# Binder variants against an actinomycete S1 peptidase domain

The target is a peptidase S1 domain-containing protein from Actinomycetes.

Target sequence: MRSASPFGTPGVQRTARPTVGAARVGAVFSDNGSGGHFCTASIVDSPGDSVILTAAHCVHGGKGGHESTDLMFVPGYRDGDAPYGEWPITHVVVDKRWVRHSDPNYDVAFADVATVHGRRVGDVFGGNKLGYDRGYRLRVQITGYPASTEQPITCGNDTTRFSAGQLRIECTGFPGGTSGSPWVTDLDRETHIGTVVGVIGGYQTGGATPDVSYSPYFGNGVLDLYRTAVRDEQH

Starting binder: MKRSYKATKEDVDRKFEELKRLVAEKPDSPKILEIVTEALKEAQEIEQGPDPTKEIRAAVSFLKVLKELVEGGNFKGVAALLALV

This is the structural model for those sequences.
């Protein structure tokens, strides 16, 4: 028997079951006919029930790049099915530090989605509450969509501080496509509503290997982006 | 007591239609949970049988989420979810 690593025991991913909590997490698709999903996003509680959260690099190329267009959020995507609808992303909110400098501490984005059948995406499942300034050592559950598979995966573990602007988690099996996966703490066992305190993104665009992921630290800068997305929902 | 037949996709479809009607009329009715629970049981029986279709697997996943919303008393979420089908 070997001792645990200095960061504790790694979390092991498993397929996420079709729960309300997992359904708040979705795959992000390009609507230009390129095929598969490439990122993950999740519903965040907001007054207009139309805000999602992802990594900035999922929606904007950063320095020298452009905002992505024709994106679709598919909550609870599974095996080629969109049982909870396909939701066009209509507006993205990205920090100028990402736009100008690809600042990994601001590799986080909010977006507004259109209504579908007269419903807002938050009408169906609600959203996780935005958490900010919650510290660096948190018990979180992450859920996301590997680009190579058609079902979501989930993993629970404790976070650690990587830097003042970045959190780190050891969860195996989170490869490309899991960028934007929410880091959720304080999950209510009945509603599965929790507090989102990170997204896979930031350092090494969320991690160079599937077994270690990073998130920008959610501070006042992220809260300001959220407030912009909330104001933009009214339009 | 023995069941005399296996559940069919038509049985599940009828329960979806009954749920839509009942939620529109009495969204807090305790019968909603009963119907969702029976529909899920029926869909799972079909799924566990030979050659389950994608449609029945999707119905099982959908009904699990719907049951969770009902058990949590989230009547707005129940109505919104049923509006998508």
């Amino acid at each position: 028997m070997r001792s645990a690593s200095p960061f504790g025991t790694p979390g092991v991913q498993r397929t996420a079951r079709p729960t309300v909590g997992a359904a708040r997490v979705g795959a992000v698709f390009s609507d230009n006919g390129s095929g598969g999903h490439f990122c993950t996003a999740s519903i965040v509680d907001s007054p207009g029930d139309s805000v999602i959260l992802t990594a900035a690099h999922c929606v904007h190329g950063g320095k020298g790049g452009h905002e992505s267009t024709d994106l679709m959020f598919v909550p609870g995507y599974r095996d080629g099915d969109a049982p909870y609808g396909e939701w066009p992303i209509t507006h993205v909110v990205v920090d100028k530090r990402w736009v100008r400098h690809s600042d990994p501490n601001y590799d986080v984005a909010f977006a507004d989605v259109a209504t579908v059948h007269g419903r807002r995406v938050g009408d169906v499942f609600g959203g996780n509450k935005l958490g900010y300034d919650r510290g660096y050592r948190l018990r979180v559950q992450i859920t996301g969509y590997p680009a190579s598979t058609e079902q979501p995966i989930t993993c629970g573990n404790d976070t650690t501080r990587f830097s003042a602007g970045q959190l780190r988690i050891e969860c195996t099996g989170f490869p490309g496509g899991t960028s934007g996966s929410p880091w959720v703490t304080d999950l209510d066992r009945e509603t599965h509503i929790g507090t989102v305190v990170g997204v896979i993104g930031g350092y090494q665009t969320g991690g160079a290997t599937p077994d270690v992921s990073y998130s920008p630290y959610f501070g006042n800068g992220v809260l300001d982006l959220y407030r912009t997305a909330v104001r933009d929902e009214q339009h | 007591m023995k069941r005399s037949y296996k559940a069919t996709k038509e049985d599940v479809d009828r329960k979806f239609e009954e749920l839509k009607r009942l939620v529109a009329e009495k969204p807090d009715s305790p019968k909603i949970l009963e119907i969702v629970t029976e529909a899920l049981k029926e869909a799972q029986e079909i799924e566990q049988g030979p050659d389950p279709t994608k449609e029945i697997r999707a119905a099982v996943s959908f009904l699990k989420v719907l049951k969770e919303l009902v058990e949590g008393g989230n009547f707005k979420g129940v109505a919104a979810l049923l509006a998508l089908v």

All structures and binding outcomes here are computer predictions rather than measurements.

## Helix 3 and its neighbours

Q: What happens with V65P, in the binder's helix 3?

A: The variant scores far below the start. V65 nestles among the target's P18, T19, V20, Y84 and F125, whereas with proline the model cannot place the binder reliably. Proline lacks a backbone amide hydrogen, so it probably distorts the helix at this largely nonpolar patch.

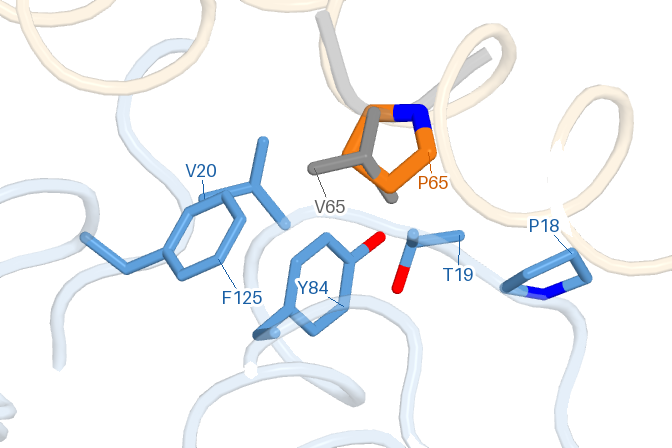
V65P beside target P18, T19, V20, Y84 and F125, with the old side chain gray, the new one orange and target residues blue. Each close-up shows one of several predicted models, with close polar atoms joined by dashes; the text follows the consensus of the predictions, so the two can differ.

Q: How does A58S, earlier in the same helix, compare with the start?

A: The modelled interface improves, making this the running best. A58 only grazes target D81, while S58 rests against target P83. Binder K54 gains a hydrogen bond to the backbone of target G80, and binder S61 and K64 meet target P83 and P18 respectively, although binder F62 leaves target Y84. A small resettling of the helix may explain the gain.

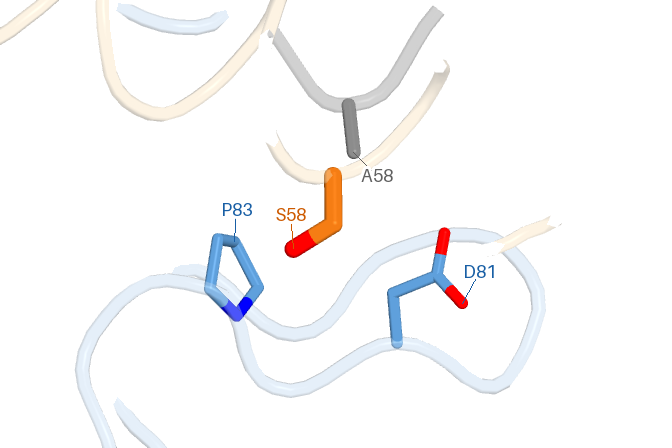
A58S with target D81 and P83.

Q: What follows from K54A+R57E+K76L+A83L, spread across helices 3 and 4?

A: This is expected to be a much weaker binder than the running best. Previously, binder K54 and R57 met target D81, binder K76 formed salt bridges with target D49 and D123, and binder A83 touched target R119. Now no dependable arrangement emerges. R57E trades a salt bridge for likely repulsion from D81, but no single replacement can be blamed.

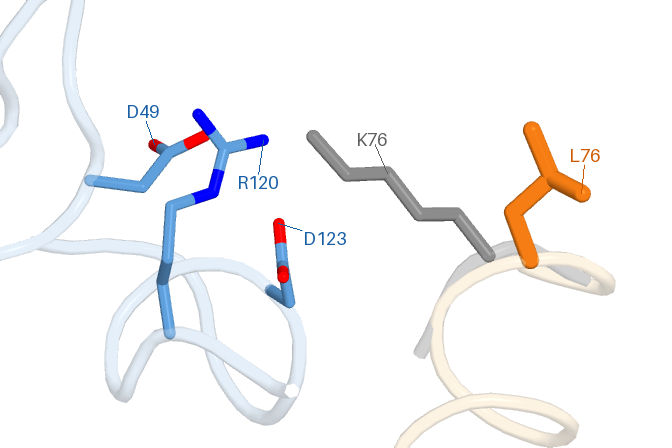
K76L laid onto the earlier design's pose, with target D49, R120 and D123.

## Helix 4 and the end of helix 3

Q: How does L84Q, near the binder's C-terminus, fare?

A: It scores below the running best. L84 lies against the target's Y84, W87 and H117, whereas glutamine only brushes target P83, Y84, G85 and V124. Contacts along helix 3 shift too. The ring-lined patch seems to suit leucine better than a polar amide, which is costly to remove from water.

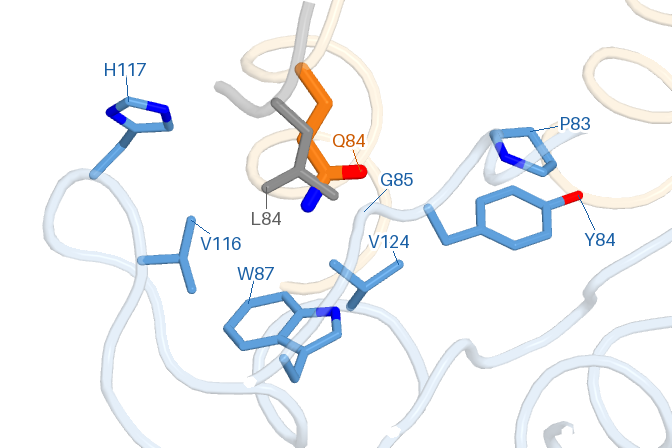
L84Q among target residues including Y84, W87, H117 and V124.

Q: What does G77N do in helix 4?

A: By the model, the variant is more likely to bind, and G77N joins A58S in the running best. Glycine scarcely reaches target D123 and V124. Asparagine hydrogen-bonds to their backbones and leans on V124, while binder F62 regains target Y84 and binder L81 meets target F125. The short amide plausibly fills a gap and satisfies exposed backbone groups.

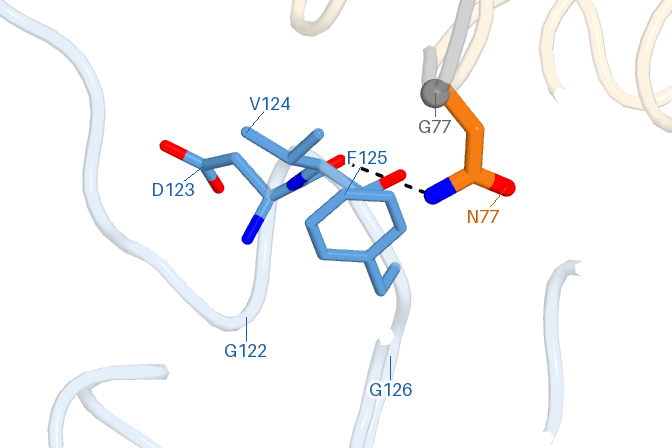
G77N beside the target stretch from G122 to G126.

Q: What is the effect of E68M, late in helix 3?

A: The modelled interface deteriorates sharply. Both side chains lie against target T19 and V20, but only glutamate hydrogen-bonds to the V20 backbone. Methionine offers similar reach without the carboxylate, which suggests that the polar bond matters more here than bulk.

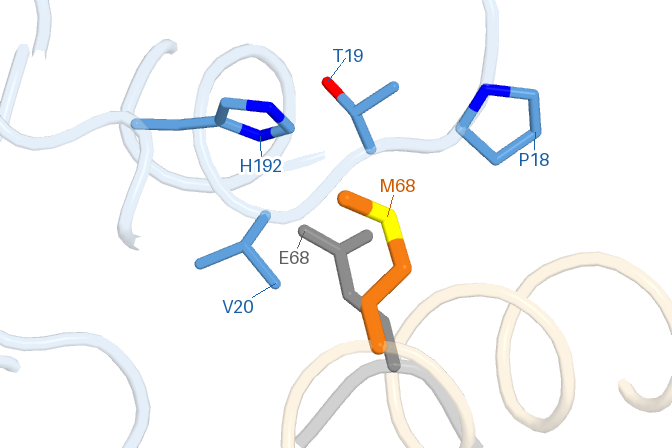
E68M with target P18, T19, V20 and H192.

Q: Where does K76A, early in helix 4, rank?

A: It scores about level with the running best and is not kept. In this design K76 has only a glancing contact with target D123, as does alanine. The lysine's earlier salt bridges are already absent, so there is apparently little to lose.

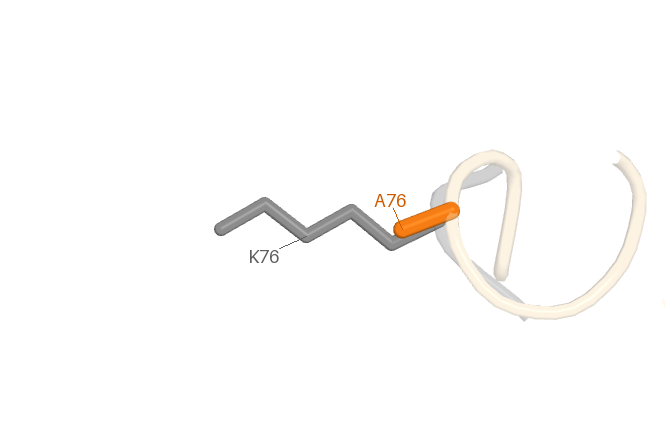
K76A, with no target residue near enough to draw.

Q: And N77I, one position along?

A: Binding becomes far less likely, by the model. N77 hydrogen-bonds to the backbone of target D123 and V124, and with isoleucine the binder has no convincing placement. That side chain cannot make these bonds, and its branching may crowd the target backbone in a way the original glycine does not.

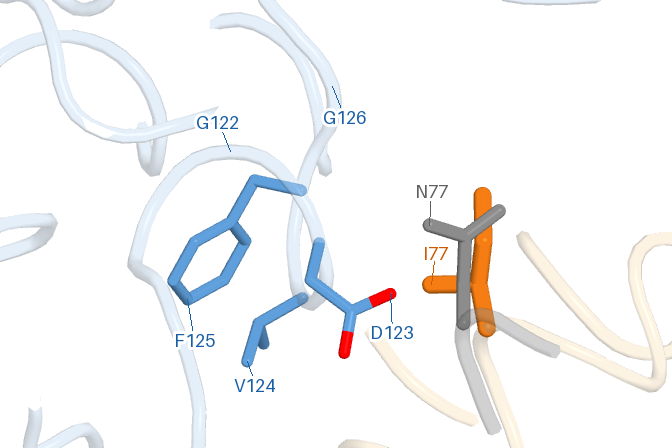
N77I beside target G122, D123, V124, F125 and G126.

## Along helix 3 and into the following loop

Q: What comes of K54S, toward the beginning of helix 3?

A: The variant scores far above the running best and takes its place. Lysine merely rests against target D81, whereas serine hydrogen-bonds to it. The gain comes even though binder L81 loses target F125. A short hydroxyl side chain may fit this aspartate better than a long, flexible one, despite lysine's complementary charge.

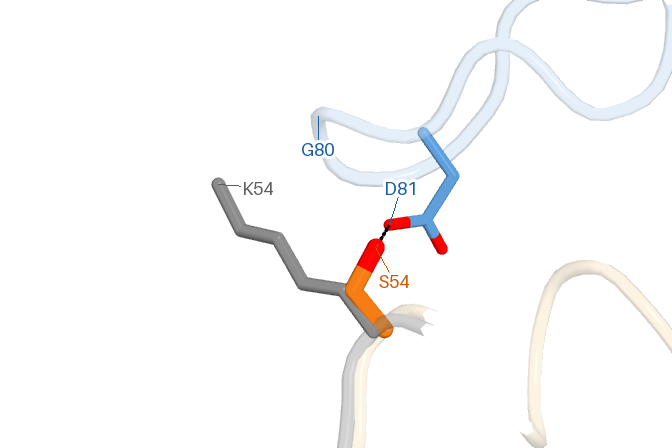
K54S with target G80 and D81.

Q: How does the model treat S54Y+S61V+F62V+A83Q, on helices 3 and 4?

A: It predicts a much weaker binder. Y54 still hydrogen-bonds to target D81, and Q83 turns simple contact with target R119 into a hydrogen bond. However, V61 keeps target P18 while losing P83 and the backbone hydrogen bond to Y84, and V62 hardly reaches target Y84, where phenylalanine sat. Binder R57 also loses its salt bridge to target D81, and binder S58 leaves target P83. These losses probably outweigh the new bond, though the step cannot separate the replacements.

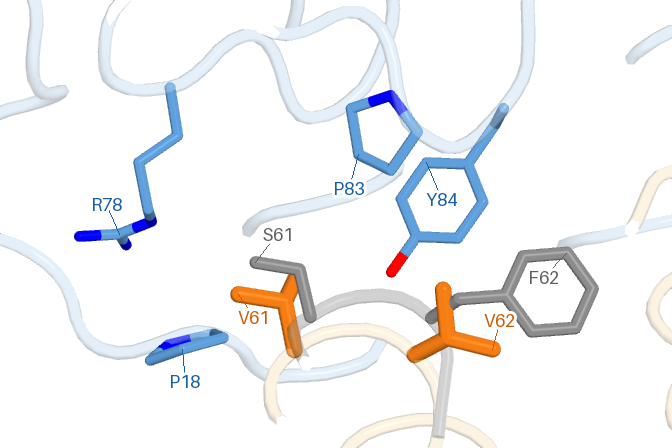
S61V+F62V with target P18, R78, P83 and Y84.

Q: What about N74A, in the loop between helices 3 and 4?

A: The design scores below the running best, so N74 stays. Neither asparagine nor alanine makes lasting contact with the target, and the contacts do not explain the drop.

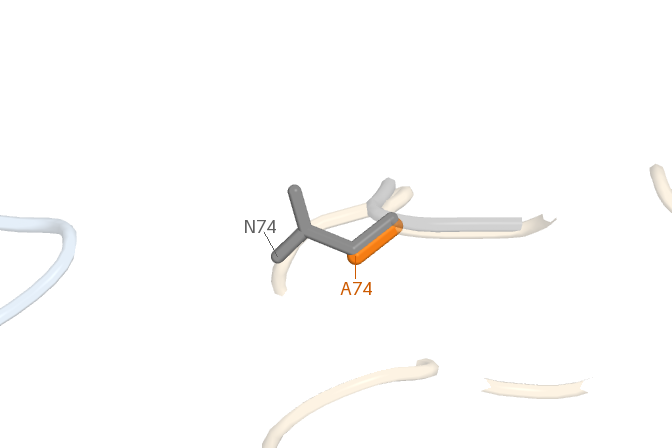
N74A, with no target residue within drawing range.

Q: What results from S54H+S58I+V65I+E68I, all on helix 3?

A: The modelled interface deteriorates badly. In the running best, binder S54 and E68 hydrogen-bond to target D81 and the V20 backbone respectively, binder S58 touches target P83, and binder V65 meets target T19, V20 and Y84. The variant cannot be positioned with confidence. Removing the glutamate may hurt as it does in E68M, but added bulk at the other positions could also contribute.

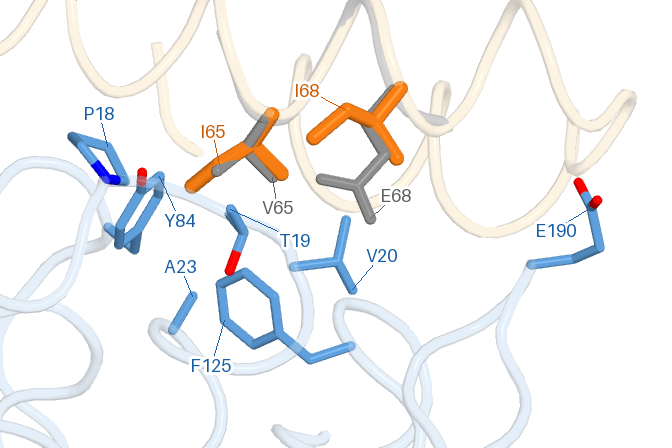
V65I+E68I laid onto the earlier design's pose, with target residues including T19, V20, Y84 and F125.

Q: How does G72Q, at the tip of helix 3, compare?

A: Predicted binding is essentially unchanged, and the running best stands. Glycine has no persistent target contact, while glutamine hydrogen-bonds to the backbone of target E190. This peripheral bond may only just repay the cost of ordering a flexible side chain.

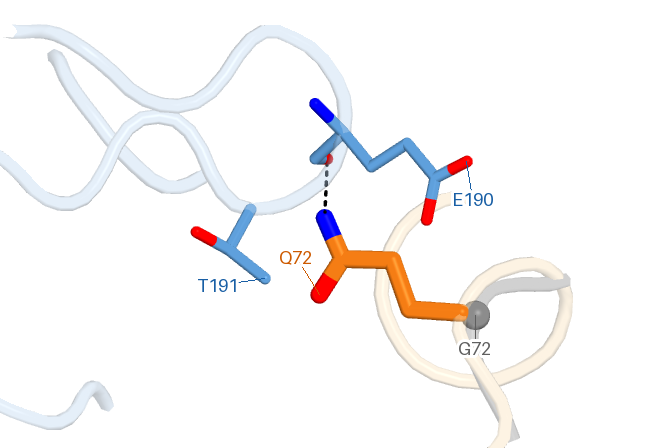
G72Q with target E190 and T191.

Q: What happens with S61L+G72Q+N74A+F75K, running from helix 3 into helix 4?

A: This is expected to be a stronger binder, and the whole set enters the running best. L61 retains serine's contacts with target P18 and P83 and the backbone hydrogen bond to target Y84, and adds target R78. Q72 bonds to the backbone of target E190 and touches T191. Binder positions 74 and 75 remain without steady contacts, and binder V65 loses target T19.

Leucine's longer reach is a plausible contributor, since G72Q alone is neutral and N74A alone is unfavorable. Neither S61L nor F75K is tested singly, however, so the credit belongs to the combination.

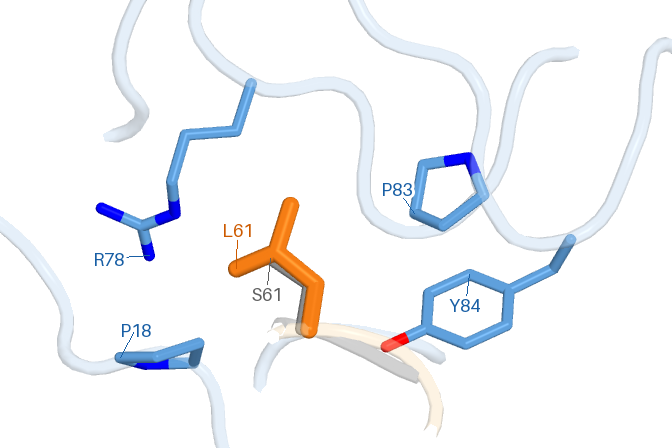
S61L with target P18, R78, P83 and Y84.

Q: What does L69F do in helix 3?

A: It scores about the same as the running best and is not carried forward. Leucine touches target V20, and phenylalanine reaches target F125 as well. Meanwhile, binder V65 loses F125 and binder N77 no longer leans on target V124. The ring seems to redistribute contact without a net benefit.

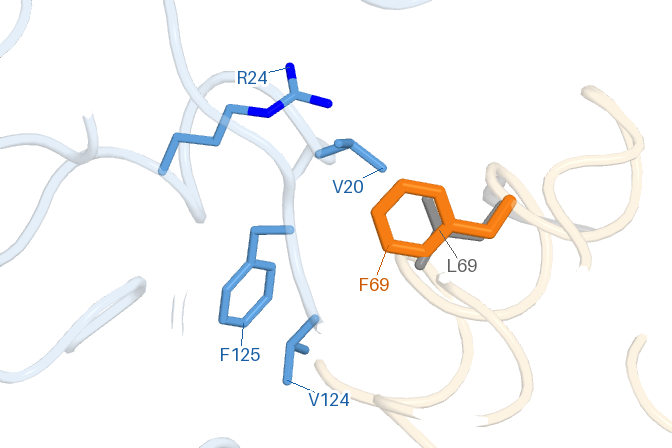
L69F with target V20, R24, V124 and F125.

## The whole interface

The overall best design carries K54S+A58S+S61L+G72Q+N74A+F75K+G77N. It scores far above the start, and its interface is predicted with confidence.

Final binder: MKRSYKATKEDVDRKFEELKRLVAEKPDSPKILEIVTEALKEAQEIEQGPDPTSEIRSAVLFLKVLKELVEQGAKKNVAALLALV

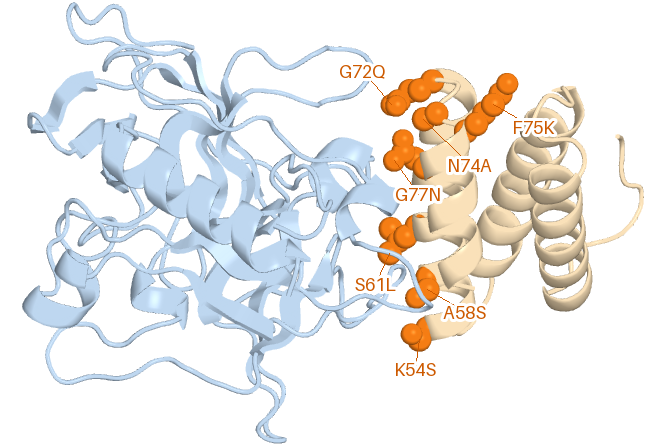
The final complex, with the target pale blue, the binder pale orange and side chains that differ from the start as orange spheres.

The predictions favor a nonpolar core flanked by well-placed hydrogen bonds. Binder F62, V65, L69 and L81 cover the target patch formed by V20, Y84, V124 and F125, while binder L84 extends toward target W87 and H117. The binder's small A80 and A83 lie against target R119.

The clearest polar preferences are serine at binder position 54 for target D81, glutamate at 68 for the target V20 backbone, and asparagine at 77 for the target D123 and V124 backbones. Serine is also favored at 58, beside target P83. Binder R57, salt-bridged to target D81, and binder L61 look useful, though their positions are varied only in combinations.

The predictions argue against proline at 65, glutamine in place of leucine at 84, and nonpolar replacements at 68 or 77 that give up hydrogen bonds to the target's backbone.